Nanobody designs against a relaxase/mobilization nuclease domain

The target is a relaxase/mobilization nuclease domain-containing protein from Gammaproteobacteria, possibly just one domain of it: MDYLLNKPDDTAQILQGDPRLSQSIADSLYFNNTYTAGCLSFEESDLPEIQKREIMARFEKAMFAGLEPEQYNIAWVQHTDKGRLELNFVIPNVEMTSGKRLQP

The starting binder is a 116-residue nanobody: QVQLQESGGGLVQAGGSLRLSCAASGNTLSDYPVGWYRQAPGKEREFVAGIVDDLKAYADSVKGRFTISRDNAKNTVYLQMNSLKPEDTAVYYCAAGEAFNNPDYWGQGTQVTVSS

The two are predicted to dock like this:
């Protein structure tokens, strides 16, 4: 989590969700591999905001097929510190309504 | 019906590189999300990298070191692994399906061993 938020030059921007909440959810879990963290990498330095929202939605649909939005938690943080757009995500590995393991 | 075959694994020293290939027979991979996963002994299988259409996703543990790509003419997805570390040691699997969270097809796996 610290990598996502500990950027000293404003190149990290929360786009959706709450990364601290996602961390707290993951920290509350009793099993191994409590979260999944990764990024979508692009060759472009940036994209229009509506396109970013569409991309995040397409990824969530592919990642969480068969689940309603209240069944999962995800946070998105944008990084641009390498001159290319990265959309970083963190997903607690829990199905939110049952509390059972969710392995994306 | 799709059959997936991984290749390119092996033994490599830390700091080295390997390229894994996932070749498909049957239907084309271009219509599917395709992911690479790995499993070390005694650990759960974990996501490594995925490609869907033009979107490329990477786990934090490998971003900046691994690159996923697709060659539709060869019906093959690649995982270029650079700057390898001993903790990358695992059996690497490719998988394909309509969603990453429940792939329909899995390869048999290829062993990658990174010595220090």

All structures and binding effects here come from computation, and none from measurement. Residues are numbered sequentially along each chain, not by an antibody scheme.

The site spans a target strand from Thr36 to Ser41, a helical stretch from Ile55 to Phe64, and a loop around Arg101. At the start, the binder's CDR2 and adjoining framework follow the strand through backbone hydrogen bonds, while CDR3 meets the end of the helix. Binder Glu44, Asp53 and Lys63 form salt bridges with target Arg101, Arg58 and Glu86, respectively. Each design mutates one binder residue in the working design, the best so far, and is compared with it.

Design 1. K56T changes a CDR2 lysine whose backbone hydrogen-bonds to the backbone of target Ser41. Predicted binding is essentially unchanged, and the working design keeps Lys56. Threonine makes the same bond, which suggests that the lysine's length and charge add little.

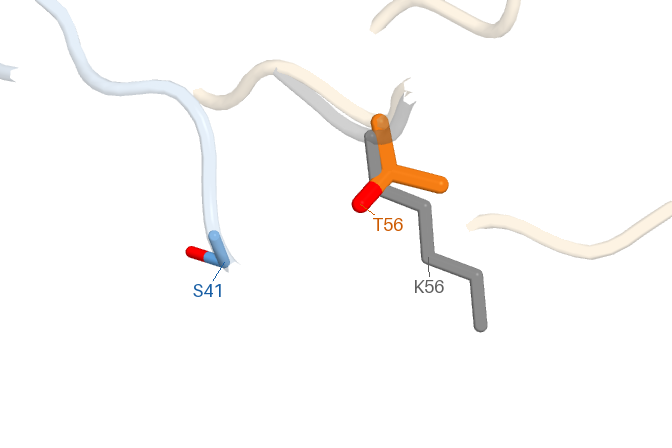
K56T beside target Ser41, with the old side chain in gray, the new one in orange and target residues in blue. Here and below, any dashes link polar atoms that lie close in one sampled model; some don't hold up in repeat predictions, and the text doesn't count them.

Design 2. F100Y adds a hydroxyl to a CDR3 ring that rests on target Ala62 and Met63, with a backbone hydrogen bond to Ala62. This design ranks worse and is dropped. It has no reliable pose, but a polar group may be costly to bury on this nonpolar surface.

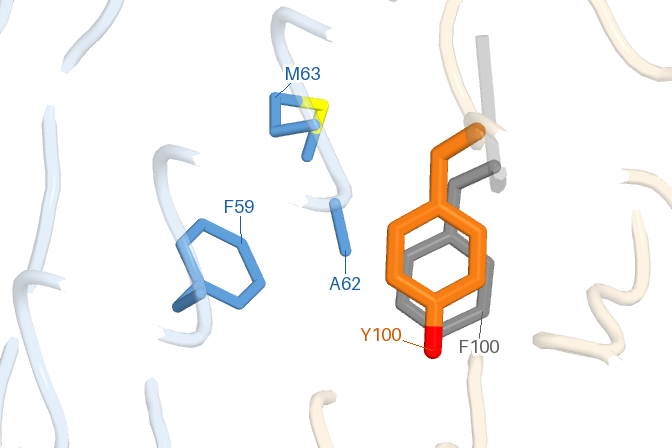
F100Y with target Phe59, Ala62 and Met63.

Design 3. A59Q lengthens a CDR2 residue that only grazes target Ala37 and Gly38. The ranking hardly moves, so Ala59 stays. Glutamine makes the same marginal contact and apparently finds no partner for its amide.

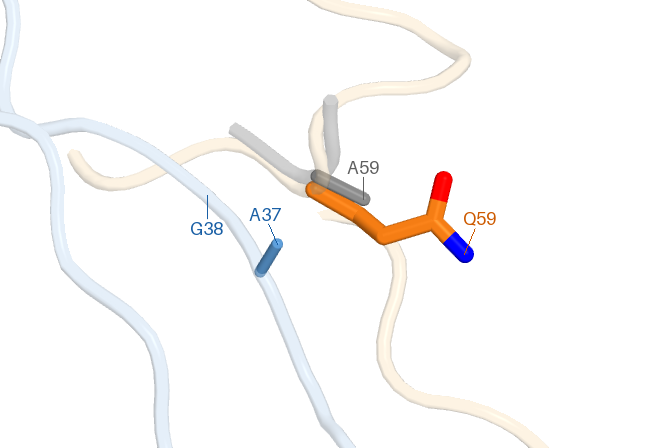
A59Q near target Ala37 and Gly38.

Design 4. A99M puts a long, flexible side chain in CDR3, where alanine lightly touches target Ala62 and Ala65. Predicted binding is reduced, and the mutation is discarded. The complex is too uncertain to yield contacts, though there may be little room beside the end of the helix.

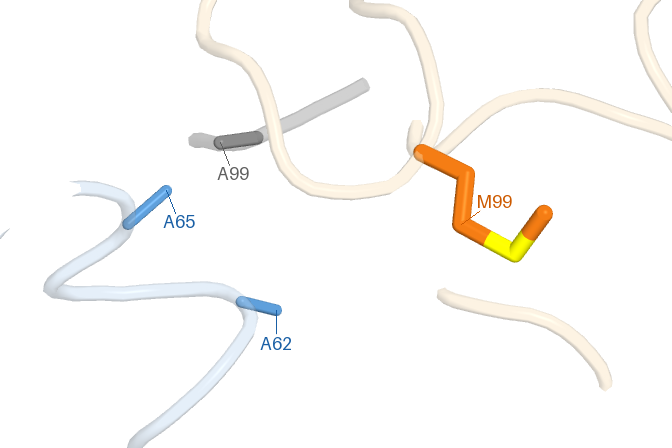
A99M laid onto the earlier design's pose, with target Ala62 and Ala65.

Design 5. A99H tries a polar ring in place of the same alanine, next to target Ala62 and Ala65. It ranks far lower, and Ala99 remains. Again no dependable pose emerges. Both substitutions are consistent with a tight space, to which a rigid ring might adapt less easily than methionine.

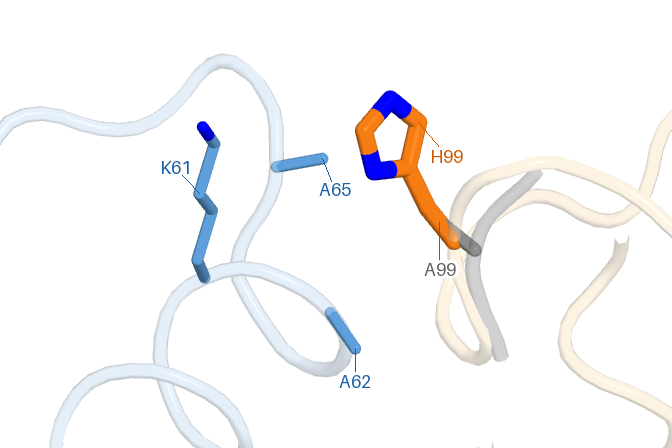
A99H with target Lys61, Ala62 and Ala65.

Design 6. Y58A removes a CDR2 ring that lies against target Cys39 and Ser41, at a position whose backbone bonds to Cys39. The result ranks better and becomes the working design. The backbone bond survives without the ring, and binder Pro33 and Val52 now pack against target Ala62. Losing the tyrosine may let the nanobody settle closer to the helix.

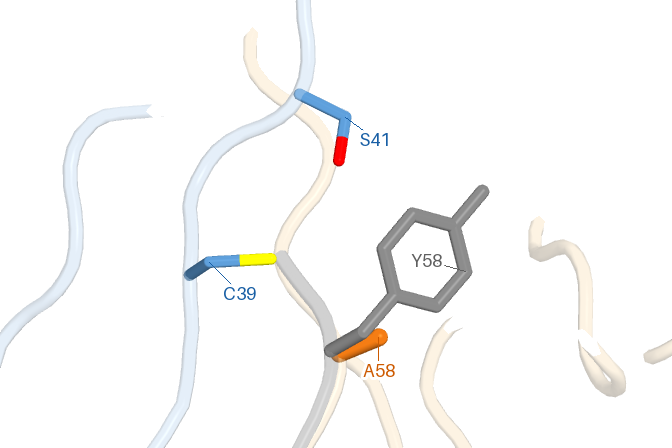
Y58A beside target Cys39 and Ser41.

Design 7. D53Q neutralizes the CDR2 aspartate that forms a salt bridge with target Arg58. Predicted binding is greatly reduced, so Asp53 is retained. No trustworthy pose is found. The likely cause is the lost charge pairing, which a neutral amide cannot replace.

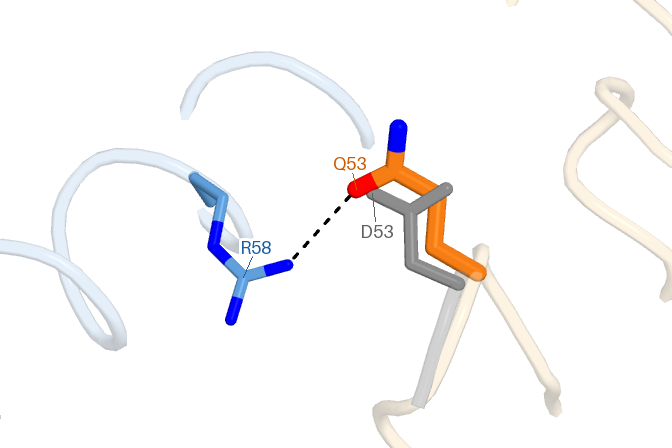
D53Q near target Arg58.

Design 8. A57F introduces an aromatic ring in CDR2, where alanine sits against target Phe59. The design ranks far worse and is set aside. Its placement on the target is uncertain, but the ring plausibly overfills the space between strand and helix.

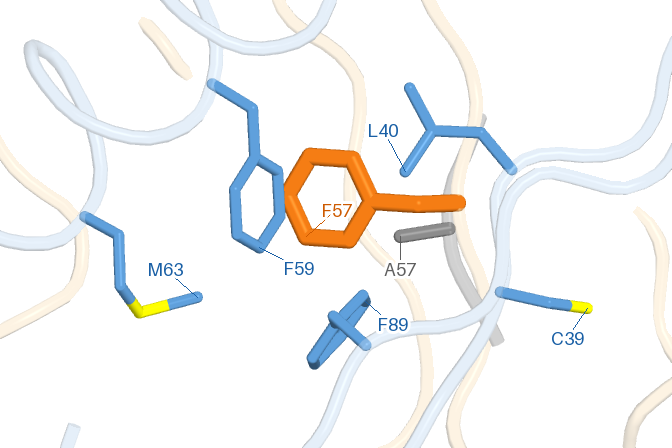
A57F among target Cys39, Leu40, Phe59, Met63 and Phe89.

Design 9. L55W enlarges the CDR2 leucine that nestles against target Phe42, Ile55 and Arg58. It ranks much lower, and leucine stays. Tryptophan reaches the same residues, but binder Val52 leaves target Ala62, and a salt bridge that binder Asp54 makes with target Arg58 in the working design disappears. The larger ring seems to fit only by displacing the rest of its loop.

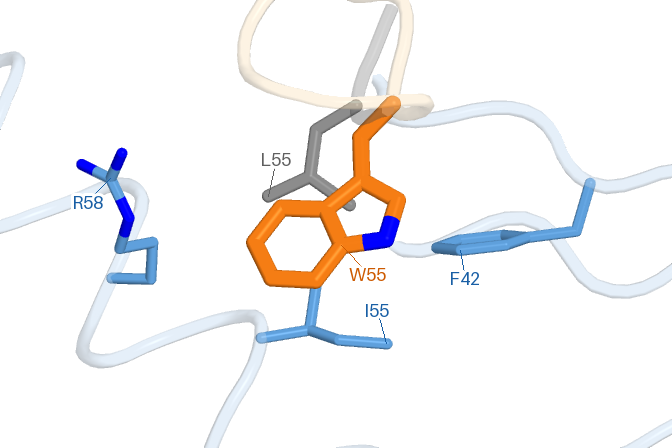
L55W with target Phe42, Ile55 and Arg58.

Design 10. P33L replaces the CDR1 proline that rests on target Ala62. With predicted binding reduced, Pro33 is kept. Leucine only brushes Ala62, binder Val52 loses that residue, and binder Asp54 and Leu55 lose their contacts with target Arg58. The compact proline probably seats the neighboring CDR2 against the helix better than a branched chain can.

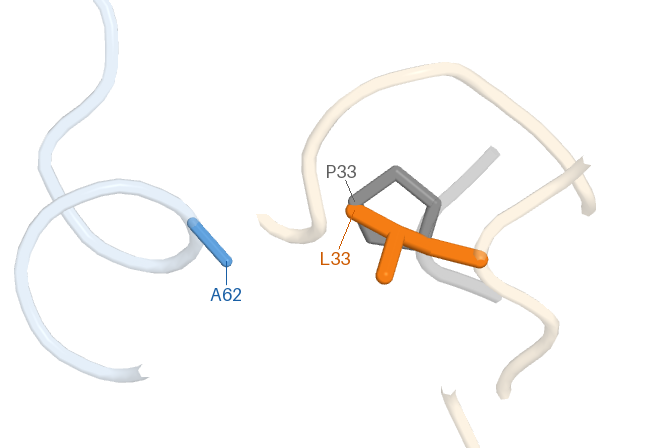
P33L next to target Ala62.

Design 11. E98D shortens an acidic CDR3 residue at the fringe of target Ala62 and Ala65. It ranks about level with the working design, which keeps Glu98. Aspartate is just as peripheral, so side-chain length appears to matter little here.

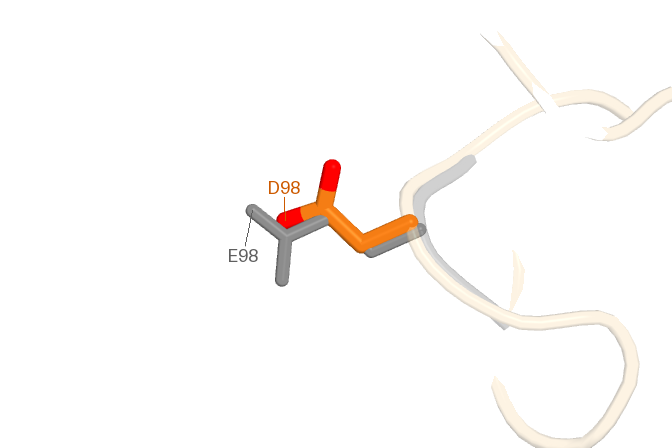
E98D, with no target residue close enough to be drawn.

Design 12. D53W exchanges the aspartate paired with target Arg58 for a large aromatic residue. This ranks far worse and is not carried forward. The pose is unreliable. Tryptophan can stack on arginine in principle, but this result and the one for glutamine both point to a need for a small, negatively charged residue.

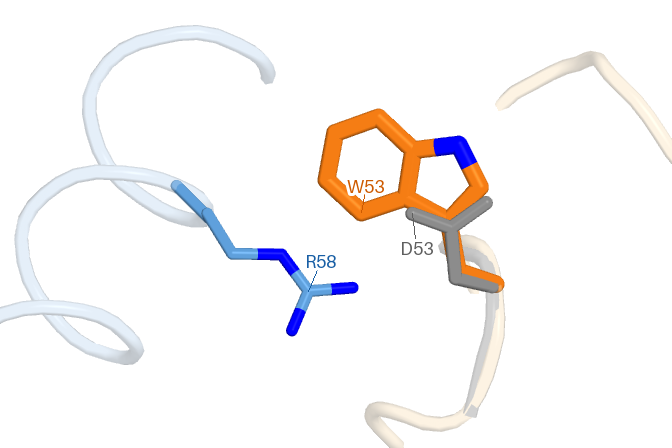
D53W near target Arg58.

Design 13. N101I makes a polar CDR3 residue hydrophobic; in the working design, the asparagine lies against target Met63. Predicted binding is greatly improved, and this becomes the working design. Ile101 forms a backbone hydrogen bond with Met63 and packs against target Leu102, Gln103 and Pro104. Binder Tyr37 also gains contact with Pro104, although binder Leu55 loses target Phe42. The branched side chain probably fills a largely nonpolar space between helix and loop, helping bring that loop against the framework.

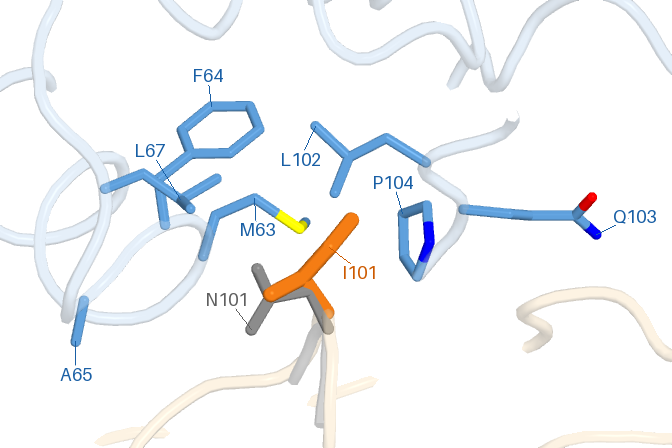
N101I with target Met63, Phe64, Ala65, Leu67, Leu102, Gln103 and Pro104.

Design 14. A57L places an aliphatic side chain where the CDR2 alanine meets target Phe59. The design ranks far lower, leaving Ala57 in place. Leucine reaches target Leu40, Phe59 and Phe89, and binder Ile101 picks up target Phe64. However, binder Pro33 loses target Ala62 and binder Phe100 loses target Phe59. As with phenylalanine, the bulk likely pries the binder off the helix, at a cost that the added packing does not repay.

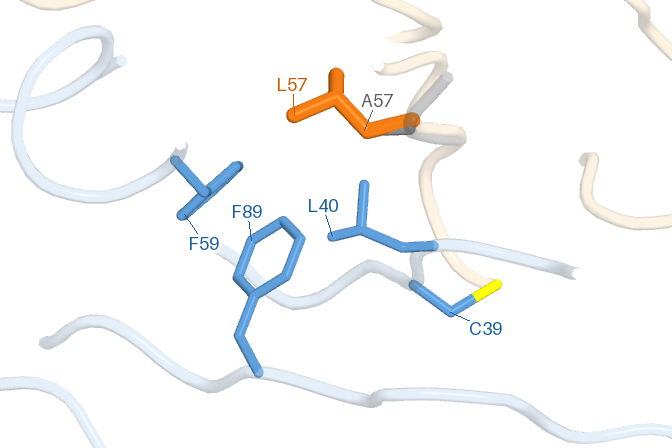
A57L among target Cys39, Leu40, Phe59 and Phe89.

Design 15. N102R puts a long, positively charged side chain at a CDR3 position that has no consistent contact with the target. It ranks higher and is adopted as the working design. Arg102 only skims target Leu67 and Leu102, while binder Glu44 gains packing against target Arg101. These small changes do not clearly explain the improvement.

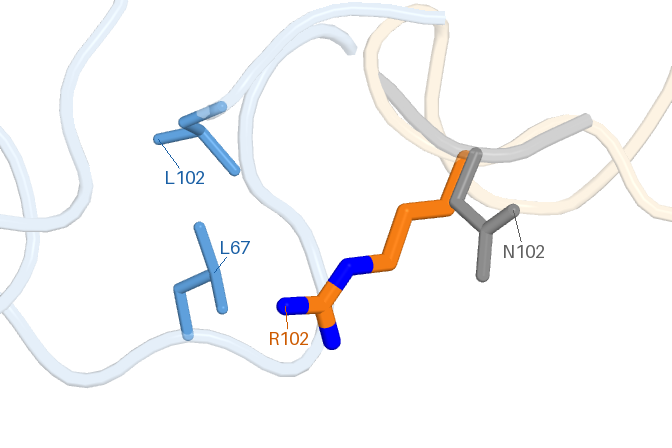
N102R near target Leu67 and Leu102.

Design 16. A58L restores some bulk to the CDR2 position whose backbone bonds to target Cys39. Predicted binding is about the same, so Ala58 stays. Leucine preserves the bond and adds no packing. The position seems to contribute through its backbone, tolerating a medium aliphatic side chain better than the original tyrosine.

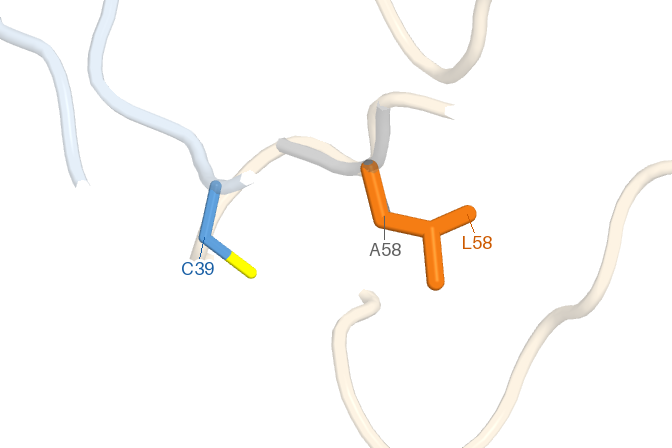
A58L beside target Cys39.

Design 17. P33G removes the CDR1 proline ring that sits on target Ala62. This design ranks far worse and is dropped. Glycine makes no lasting contact, and binder Arg45 loses its backbone hydrogen bond to target Gln103. Together with the leucine result, this suggests that proline supplies both a close fit and a stiff backbone.

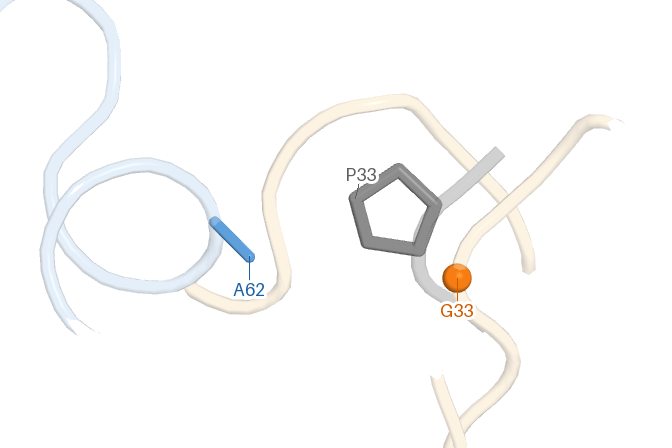
P33G next to target Ala62.

The best design overall is design 15, which carries Y58A, N101I and N102R. It ranks far better than the start, and its interface is predicted with confidence.

Its sequence is: QVQLQESGGGLVQAGGSLRLSCAASGNTLSDYPVGWYRQAPGKEREFVAGIVDDLKAAADSVKGRFTISRDNAKNTVYLQMNSLKPEDTAVYYCAAGEAFIRPDYWGQGTQVTVSS

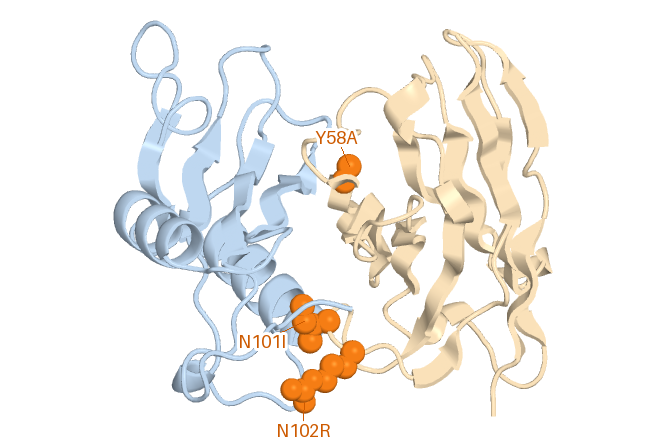
The final complex, with the target in pale blue, the binder in pale orange and the side chains that differ from the start as orange spheres.

The predictions favor a binder that engages the target's strand, helix and loop together. Along the strand, binder positions 58 and 60 make backbone hydrogen bonds to target Cys39 and Ala37, with alanine or leucine preferred to tyrosine at 58. Nearby, binder Lys63 pairs with target Glu86, though this position is untested.

On the helix, the predictions favor negative charge opposite target Arg58, supplied by binder Asp53 and the untested Asp54. The nonpolar face formed by target Ile55, Phe59, Ala62 and Met63 suits closely fitted binder residues: Pro33, Val52, Leu55, Ala57 and Phe100. Toward the loop, a branched hydrophobic residue at binder position 101 gives the clearest predicted gain, reaching target Leu102 and Gln103 while framework Tyr37, Arg45 and Trp106 meet target Pro104. Arginine is also favored at binder position 102, for reasons that remain unclear.

On the binder, the changes to avoid are added bulk at 55, 57 or 99, a hydroxyl on Phe100, loss of the charge at 53, and replacement of Pro33. Positions 56, 59 and 98 tolerate the substitutions tried, with no predicted benefit.